Q: The target is the peptide transporter permease SapC from Streptomyces.

Target sequence: MVKIGSLGLWAVAAVGVWHVTQTAKQHRQRVAIDTQIIVQELVQSQEEFPECREMWSVHESLPEDERRLMLHCNRWVNLWALEFRVGVMSQNSLRVHLKDFMRRSAGLLYWERVSQHRDDDARDKVDREFNRIANQAYADSAGPLNSI

Starting binder: NDLDDEIEALELLIDIVESVKQSLRYEYYIFMDFLRELNEDNGGDDDDDDDEEAERFFRRFLKMHNILEEFLEELREILDELRRRRDDDDDDDS

Co-folded model of the target and the binder:
Amino acid sequence: MVKIGSLGLWAVAAVGVWHVTQTAKQHRQRVAIDTQIIVQELVQSQEEFPECREMWSVHESLPEDERRLMLHCNRWVNLWALEFRVGVMSQNSLRVHLKDFMRRSAGLLYWERVSQHRDDDARDKVDREFNRIANQAYADSAGPLNSI
Amino acid sequence: NDLDDEIEALELLIDIVESVKQSLRYEYYIFMDFLRELNEDNGGDDDDDDDEEAERFFRRFLKMHNILEEFLEELREILDELRRRRDDDDDDDS
């Protein structure tokens, strides 16, 4: 059983990023992506261990597969948001990814659940522009013609 | 040069930790939506077990959120010191 306290999760992520950032400026974007991947793996390991699962667990009457699907969607969207923020992903590439994401019913459901929260939580112009592109992709896929 | 590089690296680290904190908040919202939908299916009757589970989840979320905030506070203090050193070097510029 891995006994990683809250400090342990943070320390592992911080050490990894701190180590890489001590090297070279030209790898800044790569560092950001590698750090996000490390953080996502830490979150996934929480799901594999009973103590960590309690943080992300649902009541046993809740549908586990839908929860996992929404968390999966959330991780992809947050990865794209980070890639956009650090300049690895262009607006055009982001638009293509989000349009493909919103064509799937899981993507539409995800965005319906979080879009207002993400608009309310936007930190700056970068977050607002990301959300604008995602909202447009959602609108294009959901359709104003009462798509069913 | 080296000081500018350290400042840029620390700004990036802060952005990443902020993004992790936001991701945690979005996962909390998703969980609460699922719990709300379950209560609506039961005809609006709240079960004591459902309320207790929501409270435990909220407390764990707050614990994680607070740890990330404490980490961010430490990083921002270091960033402020590095910026102060850079500004002092610029004022000594000839």
């Amino acid at each position: 059983m891995v006994k990683i306290g809250s400090l342990g999760l943070w320390a592992v992520a911080a050490v990894g990023v701190w180590h890489v950032t001590q090297t070279a400026k030209q790898h800044r974007q790569r560092v950001a992506i590698d750090t996000q991947i490390i953080v996502q793996e830490l979150v996934q390991s929480q799901e594999e261990f009973p103590e960590c699962r309690e943080m992300w667990s649902v009541h046993e009457s809740l549908p586990e597969d839908e929860r996992r699907l929404m968390l999966h969607c959330n991780r992809w969207v947050n990865l794209w948001a980070l890639e956009f923020r650090v300049g690895v992903m262009s607006q055009n590439s982001l638009r293509v990814h989000l349009k493909d994401f919103m064509r799937r019913s899981a993507g539409l459901l995800y965005w319906e659940r979080v879009s207002q929260h993400r608009d309310d939580d936007a930190r700056d112009k970068v977050d607002r522009e990301f959300n604008r592109i995602a909202n447009q992709a959602y609108a294009d896929s959901a359709g104003p013609l009462n798509s069913i | 040069n080296d000081l500018d590089d350290e400042i840029e690296a620390l700004e990036l680290l802060i952005d990443i930790v902020e993004s992790v904190k936001q991701s945690l908040r979005y996962e909390y919202y998703i969980f609460m939506d699922f719990l709300r939908e379950l209560n609506e299916d039961n005809g609006g009757d709240d079960d004591d077990d459902d309320d207790e589970e929501a409270e435990r989840f909220f407390r764990r979320f707050l614990k994680m959120h607070n740890i990330l905030e404490e980490f961010l506070e430490e990083l921002r203090e270091i960033l402020d010191e590095l910026r102060r050193r850079r500004d002092d070097d610029d004022d000594d510029d000839s």

A: Every structure and binding outcome here is computed, and none is measured.

Q: Binder Leu12 rests against target Arg28, and Ser19 hydrogen-bonds to target Arg123. Would you keep Leu12→Met/Ser19→Val or drop it?

A: Drop it; predicted binding suffers. No reliable pose emerges. Valine cannot make serine's hydrogen bond, but either change could be responsible.

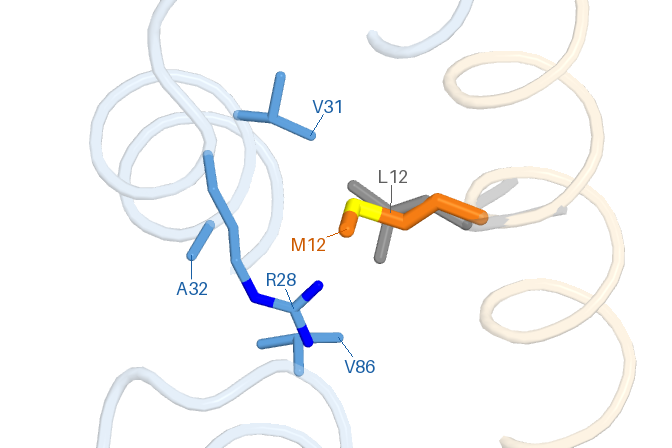
Leu12→Met near target Arg28 and Val86, with the old side chain gray, the new one orange and target residues blue. The close-ups each come from a single predicted structure, whose polar contacts are dashed; only those that persist from model to model count as bonds in the text.

Q: Binder Arg25 forms a salt bridge with target Asp121, while Phe34 contacts target Leu62, Glu66, Arg67, Met70 and Arg113. Does Arg25→Phe/Phe34→Met improve binding, or is it a liability?

A: Neither; it is predicted to be neutral, so the starting binder remains the incumbent. Phe25 only grazes Asp121, and Met34 keeps those neighbors except Leu62. Opposing effects may be cancelling.

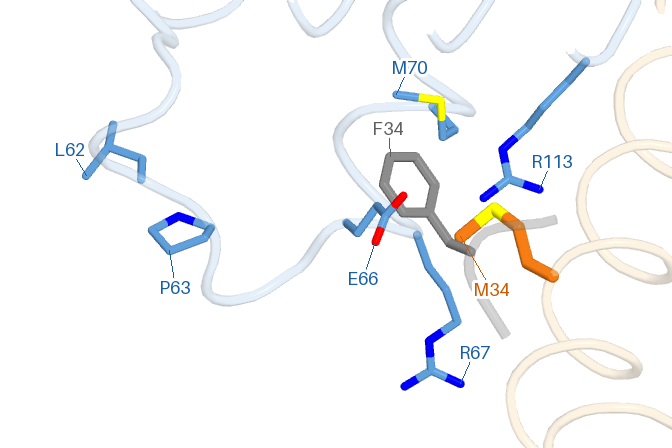
Phe34→Met among target Leu62, Glu66, Arg67, Met70 and Arg113.

Q: Binder Ile16 lies against target Ala32 and Thr35. Is my colleague right that Ile16→Glu binds more poorly than the incumbent?

A: Yes, according to the prediction, which finds no dependable pose. Burying a charge on this largely nonpolar patch is probably costly.

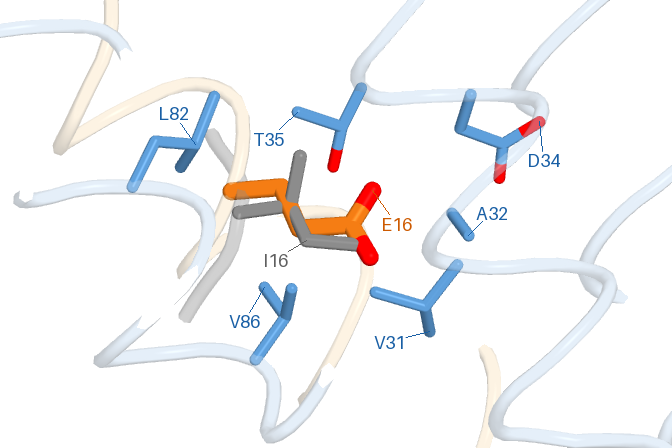
Ile16→Glu near target Ala32, Asp34 and Thr35.

Q: Binder Phe34 sits on the target patch spanning Leu62, Arg67 and Arg113. Would you keep Phe34→Met alone?

A: Keep it; predicted binding improves, making this the incumbent. Met34 touches target Leu62, Glu66 and Arg67, where a flexible chain may fit better than a rigid ring. This suggests that Arg25→Phe offset the gain earlier.

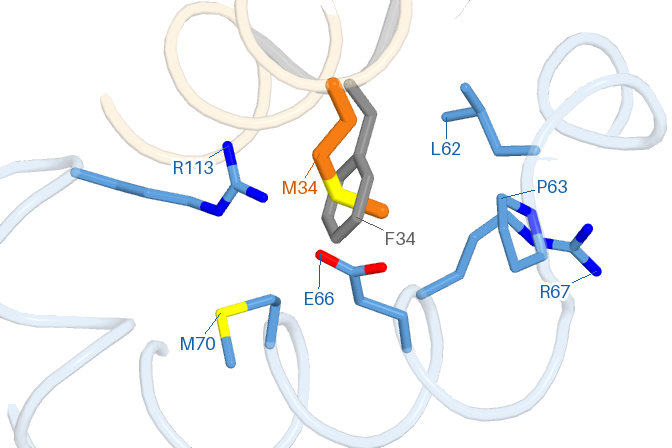
Phe34→Met beside target Leu62, Glu66 and Arg67.

Q: Binder Glu27 contacts target Trp56 and Leu71, and Phe31 contacts target Trp56 and Leu62. Is Glu27→Arg/Phe31→Leu an improvement or a liability?

A: Neither, as modelled, and the incumbent stays. Arg27 adds a salt bridge to target Glu47, and Leu31 meets target Arg67 and Leu71. Lost contacts elsewhere may balance these.

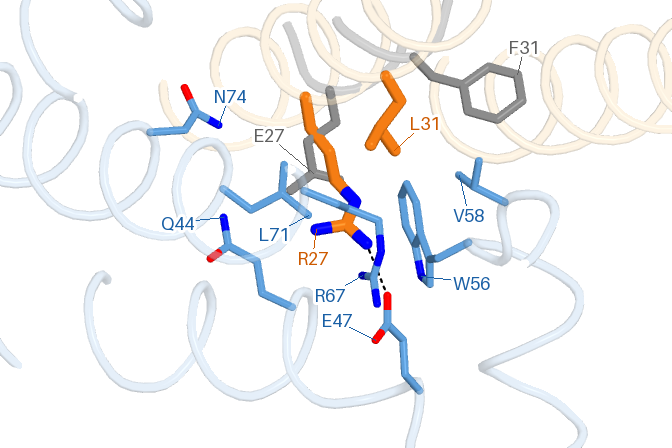
Glu27→Arg/Phe31→Leu near target Glu47, Trp56, Arg67 and Leu71.

Q: Binder Val20 grazes target Leu42 and Gln46, Met34 contacts target Leu62, Glu66 and Arg67, Phe61 brushes target Met55, and Phe71 has no steady partner. My colleague expects Val20→Asp/Met34→Trp/Phe61→Gly/Phe71→Asp to bind more poorly. Is that so?

A: Yes, predicted binding is far poorer, with no credible pose. New charges, extra bulk and a helix-weakening glycine are all possible causes.

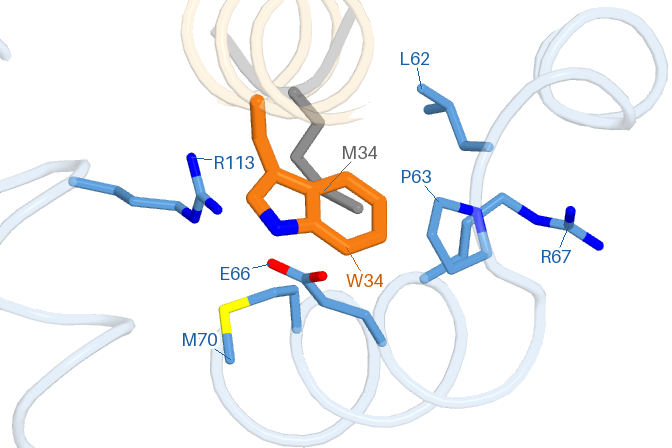
Met34→Trp laid onto the earlier pose, near target Leu62, Glu66 and Arg67.

Q: Binder Leu12 now touches target Val86, and Ser19 touches target Leu82. Keep or drop Leu12→Ala/Ser19→Leu?

A: Drop it; predicted binding falls sharply and the pose becomes uncertain. Alanine may leave a gap, or leucine may crowd its site.

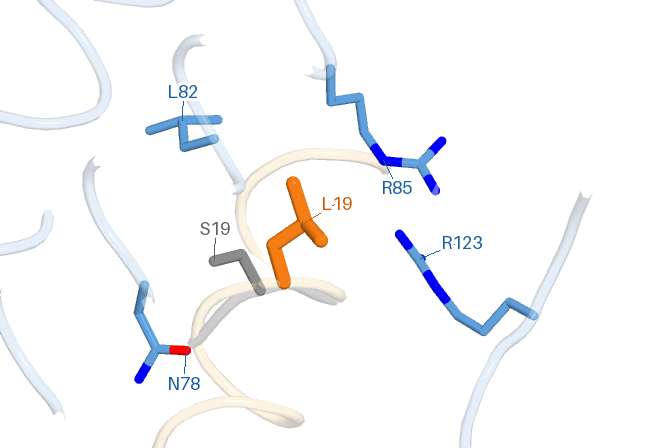
Ser19→Leu near target Asn78, Leu82 and Arg85.

Q: Binder Asp5 skims target Lys25, while Ser23 hydrogen-bonds to target Asn78 and, through a backbone bond, Asn74. Does Asp5→Glu/Ser23→Gly help or hurt?

A: Neither in the prediction, so it is not adopted. Glu5 rests on Lys25, and Gly23 scarcely reaches either asparagine. Those bonds seem dispensable, though a new salt bridge from binder Asp15 to target Arg85 may compensate.

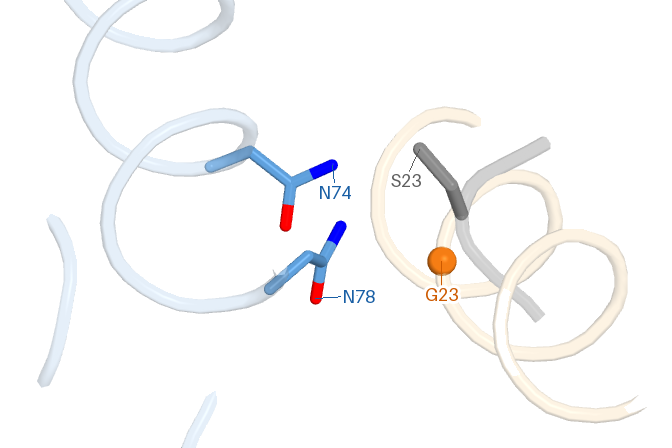
Ser23→Gly beside target Asn74 and Asn78.

Q: Binder Met34 meets target Leu62, Glu66 and Arg67, and Phe61 lightly touches target Met55. Does Met34→Phe/Phe61→Ile weaken binding, as my colleague thinks?

A: Yes, the predicted loss is large. The pose shifts, Phe34 leaves Leu62 while reaching target Trp56, Met70 and Arg113, and Ile61 grazes target Gln46. This undoes a favorable change, and Phe61 may also help support the binder's fold.

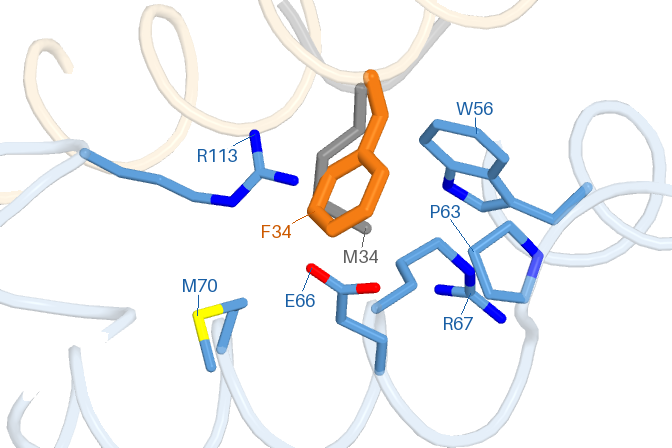
Met34→Phe near target Trp56, Met70 and Arg113, with the old binder laid onto the new pose.

Q: Binder Glu8 pairs with target Arg28, Leu12 touches target Val86, and Asp50 and Phe61 graze target Ser61 and Met55, respectively. Would you keep Glu8→Asn/Leu12→His/Asp50→His/Phe61→Asn?

A: Drop it; binding is expected to be much weaker, and no pose is trustworthy. Losing a salt bridge while making two hydrophobic positions polar could explain that.

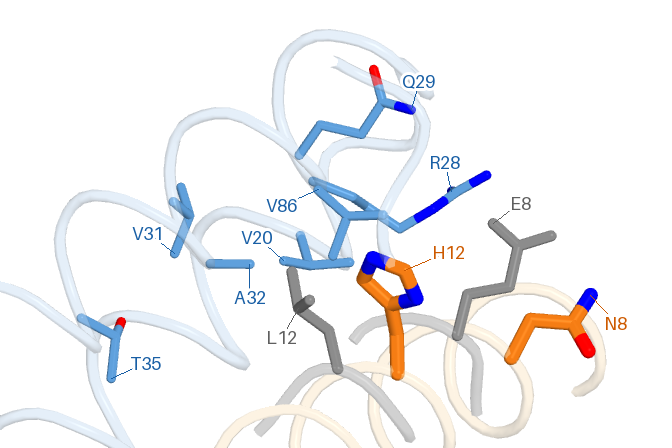
Glu8→Asn/Leu12→His near target Arg28, Ala32 and Val86.

Q: Binder Leu13 lies on target Val17, and Tyr26 on target Arg118. Is Leu13→Phe/Tyr26→Trp a gain or a liability?

A: A predicted liability. Phe13 adds target Ala13 and Thr35, while Trp26 spreads over target Asn78, Val114, His117 and Arg118 and hydrogen-bonds to Asp121. However, the pose shifts and the binder loses target Leu82, Arg85 and Val86, so the larger rings may be displacing the helix.

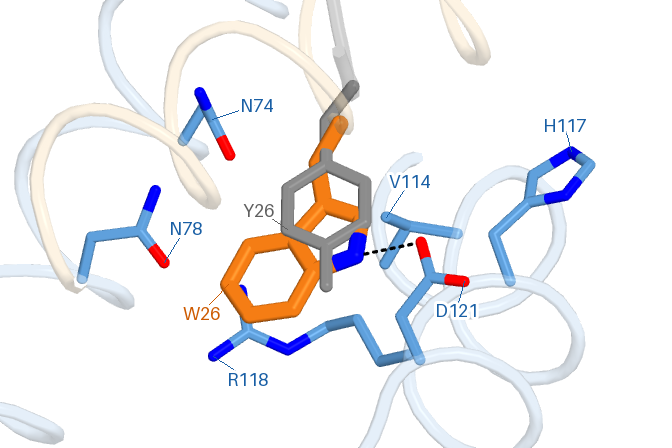
Tyr26→Trp among target Asn78, His117, Arg118 and Asp121.

Q: Binder Glu27 contacts target Trp56 and Leu71, while Glu74 has no consistent partner. My colleague suspects Glu27→Tyr/Glu74→Leu binds more poorly. Do you agree?

A: No, predicted binding is comparable, and the incumbent stands. Tyr27 keeps both neighbors and adds target Asn74, while binder Leu74 finds no steady contact. Position 27 seems to tolerate varied chemistry.

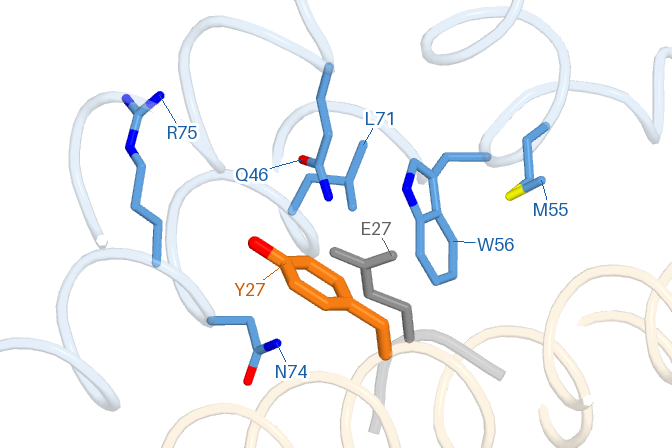
Glu27→Tyr near target Trp56, Leu71 and Asn74.

Q: Binder Ala9 brushes target Thr21, and Ile16, Gln22 and Tyr26 touch target Leu82, Arg123 and Arg118, respectively. Keep or drop Ala9→Ile/Ile16→Thr/Gln22→Arg/Tyr26→Val?

A: Drop it; modelled binding suffers. Ile9 contacts target Thr21 and Val31, Thr16 meets target Thr35, and Val26 moves to target Asn74 and Val114. Arg22 pairs with target Asp127 but lies near the like-charged Arg123. That repulsion or the added polarity at binder position 16 might contribute.

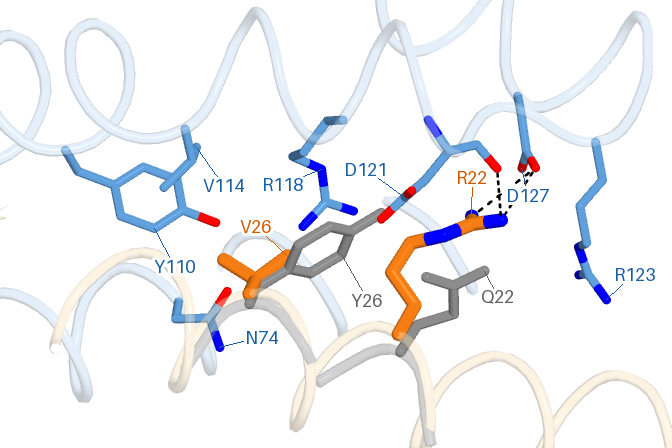
Gln22→Arg/Tyr26→Val near target Val114, Arg118, Arg123 and Asp127.

Q: Binder Ile30 nestles among target Met70, Asn74, Tyr110 and Val114, and Phe57 covers target Met55, Trp56 and Val58. Does Ile30→Ala/Phe57→Gln help or hurt?

A: It hurts badly in the prediction, leaving no convincing pose. Both changes remove hydrophobic surface from likely anchors, though their shares cannot be separated.

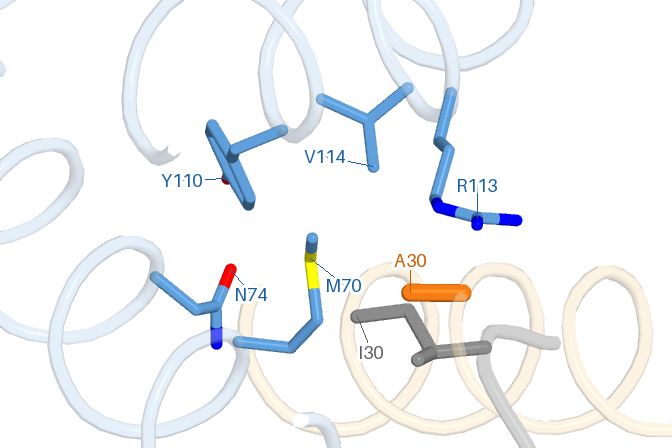
Ile30→Ala among target Met70, Asn74, Tyr110 and Val114.

Q: Binder Glu27 lies against target Trp56 and Leu71, and Ile67 just reaches target Ser6 and Trp10. Is my colleague right that Glu27→Asp/Ile67→Phe binds more poorly?

A: No, it is predicted to bind more strongly and becomes the incumbent. Asp27 keeps Leu71 and hydrogen-bonds to target Asn74, while Phe67 settles against target Leu7 and Trp10. The new bond, the aromatic packing or both could be responsible.

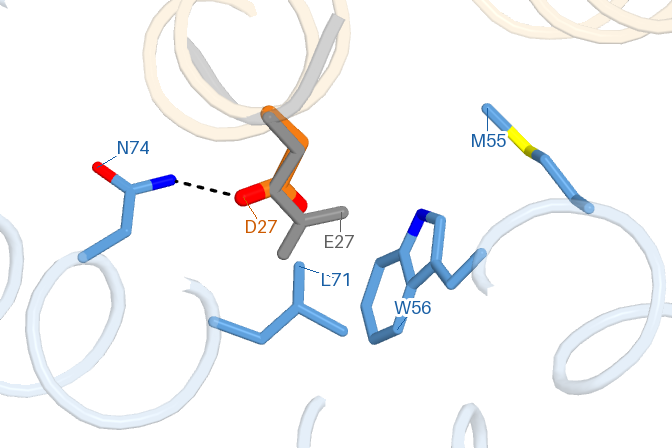
Glu27→Asp near target Trp56, Leu71 and Asn74.

Q: Binder Ser23 hydrogen-bonds with target Asn74 and Asn78, and Phe31 now contacts target Trp56, Val58, Leu62, Arg67 and Leu71. Would you keep Ser23→Thr/Phe31→Leu?

A: Keep it as the incumbent; computed binding improves. Thr23 preserves both bonds, Leu31 retains Trp56, Arg67 and Leu71, and binder Asp27 gains a salt bridge to target Arg75. The helix may seat better, but Leu31 appeared in a neutral pair earlier, so credit is uncertain.

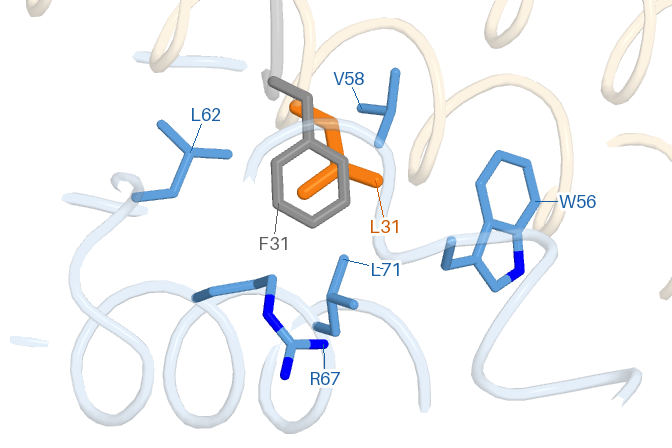
Phe31→Leu among target Trp56, Arg67 and Leu71.

Q: Binder Leu24 touches target Trp56, Tyr26 touches target His117 and Arg118, Asp33 grazes target Arg113 and His117, and Arg60 contacts target Met55 and pairs with Glu54. Is Leu24→Lys/Tyr26→Leu/Asp33→Glu/Arg60→Ala an improvement or a liability?

A: A predicted improvement, carried forward as the incumbent. In a shifted pose, Lys24 pairs with target Glu47 despite nearby target Arg75, and the longer Glu33 pairs with Arg113. Leu26 keeps Arg118, and Ala60 keeps Met55. The new salt bridges may outweigh the lost one, though no change is isolated.

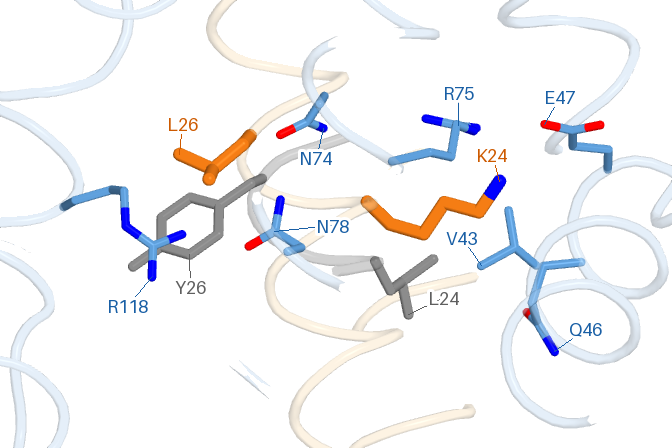
Leu24→Lys/Tyr26→Leu near target Glu47, Arg75 and Arg118.

Q: Binder Asp5 only skims target Trp18, Thr21 and Gln22. Does Asp5→Phe bind more poorly, as my colleague believes?

A: No, predicted binding is comparable, so the incumbent stays. Phe5 rests on target Ala24, probably too peripheral a contact to matter.

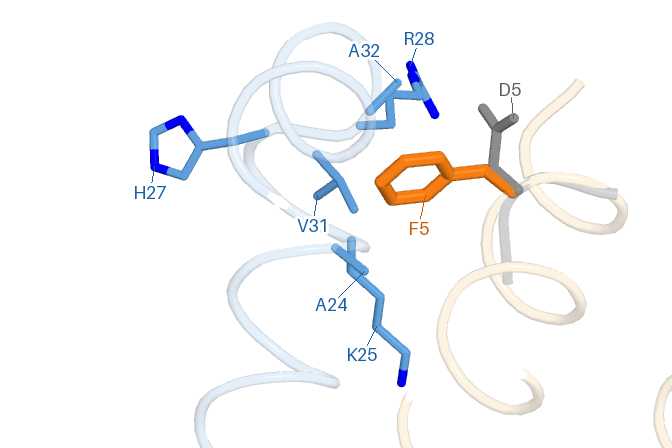
Asp5→Phe near target Ala24, Lys25 and Arg28, with the old binder laid onto the new pose.

Q: Which design comes out best?

A: The one carrying Ser23→Thr/Leu24→Lys/Tyr26→Leu/Glu27→Asp/Phe31→Leu/Asp33→Glu/Phe34→Met/Arg60→Ala/Ile67→Phe. Its predicted binding is far better than the starting binder's, with a confidently modelled interface.

Final binder: NDLDDEIEALELLIDIVESVKQTKRLDYYILMEMLRELNEDNGGDDDDDDDEEAERFFRAFLKMHNFLEEFLEELREILDELRRRRDDDDDDDS

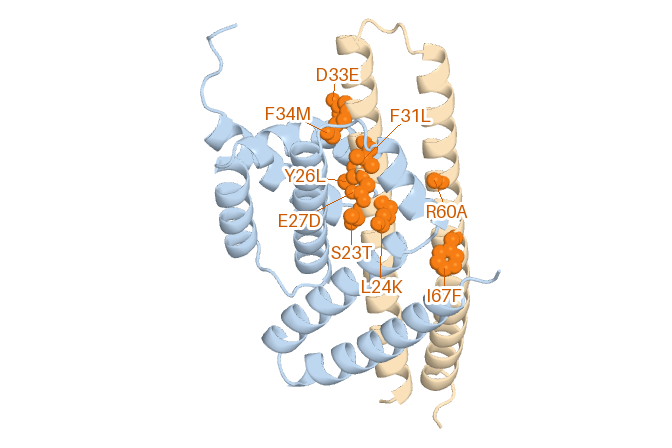
The final complex, with the target pale blue, the binder pale orange and side chains that differ from the start as orange spheres.

Q: What does this target want from a binder?

A: The predictions favor a long helix with moderately sized hydrophobic side chains: binder Leu12 on target Val17 and Val86, Ile16 on target Val39, Ile30 among target Met70, Tyr110 and Val114, Leu31 on target Leu71, and flexible Met34 on target Leu62 and Arg67. The second helix supplies aromatics, with Phe57 on target Met55 and Phe67 on target Trp10.

The favored design also matches charges: binder Lys24 with target Glu47, Arg25 with target Asp121, Asp27 with target Arg75, and Glu33 and Glu37 with target Arg113. Binder Thr23 sits against target Asn74 and Asn78.

The predictions argue most directly against glutamate at binder position 16 and phenylalanine at 34. With less certainty, because the changes came in groups, they discourage replacing binder Leu12, Ser19 or Phe61, trimming the hydrophobic side chains at 30 and 57, and enlarging 13 and 26 together.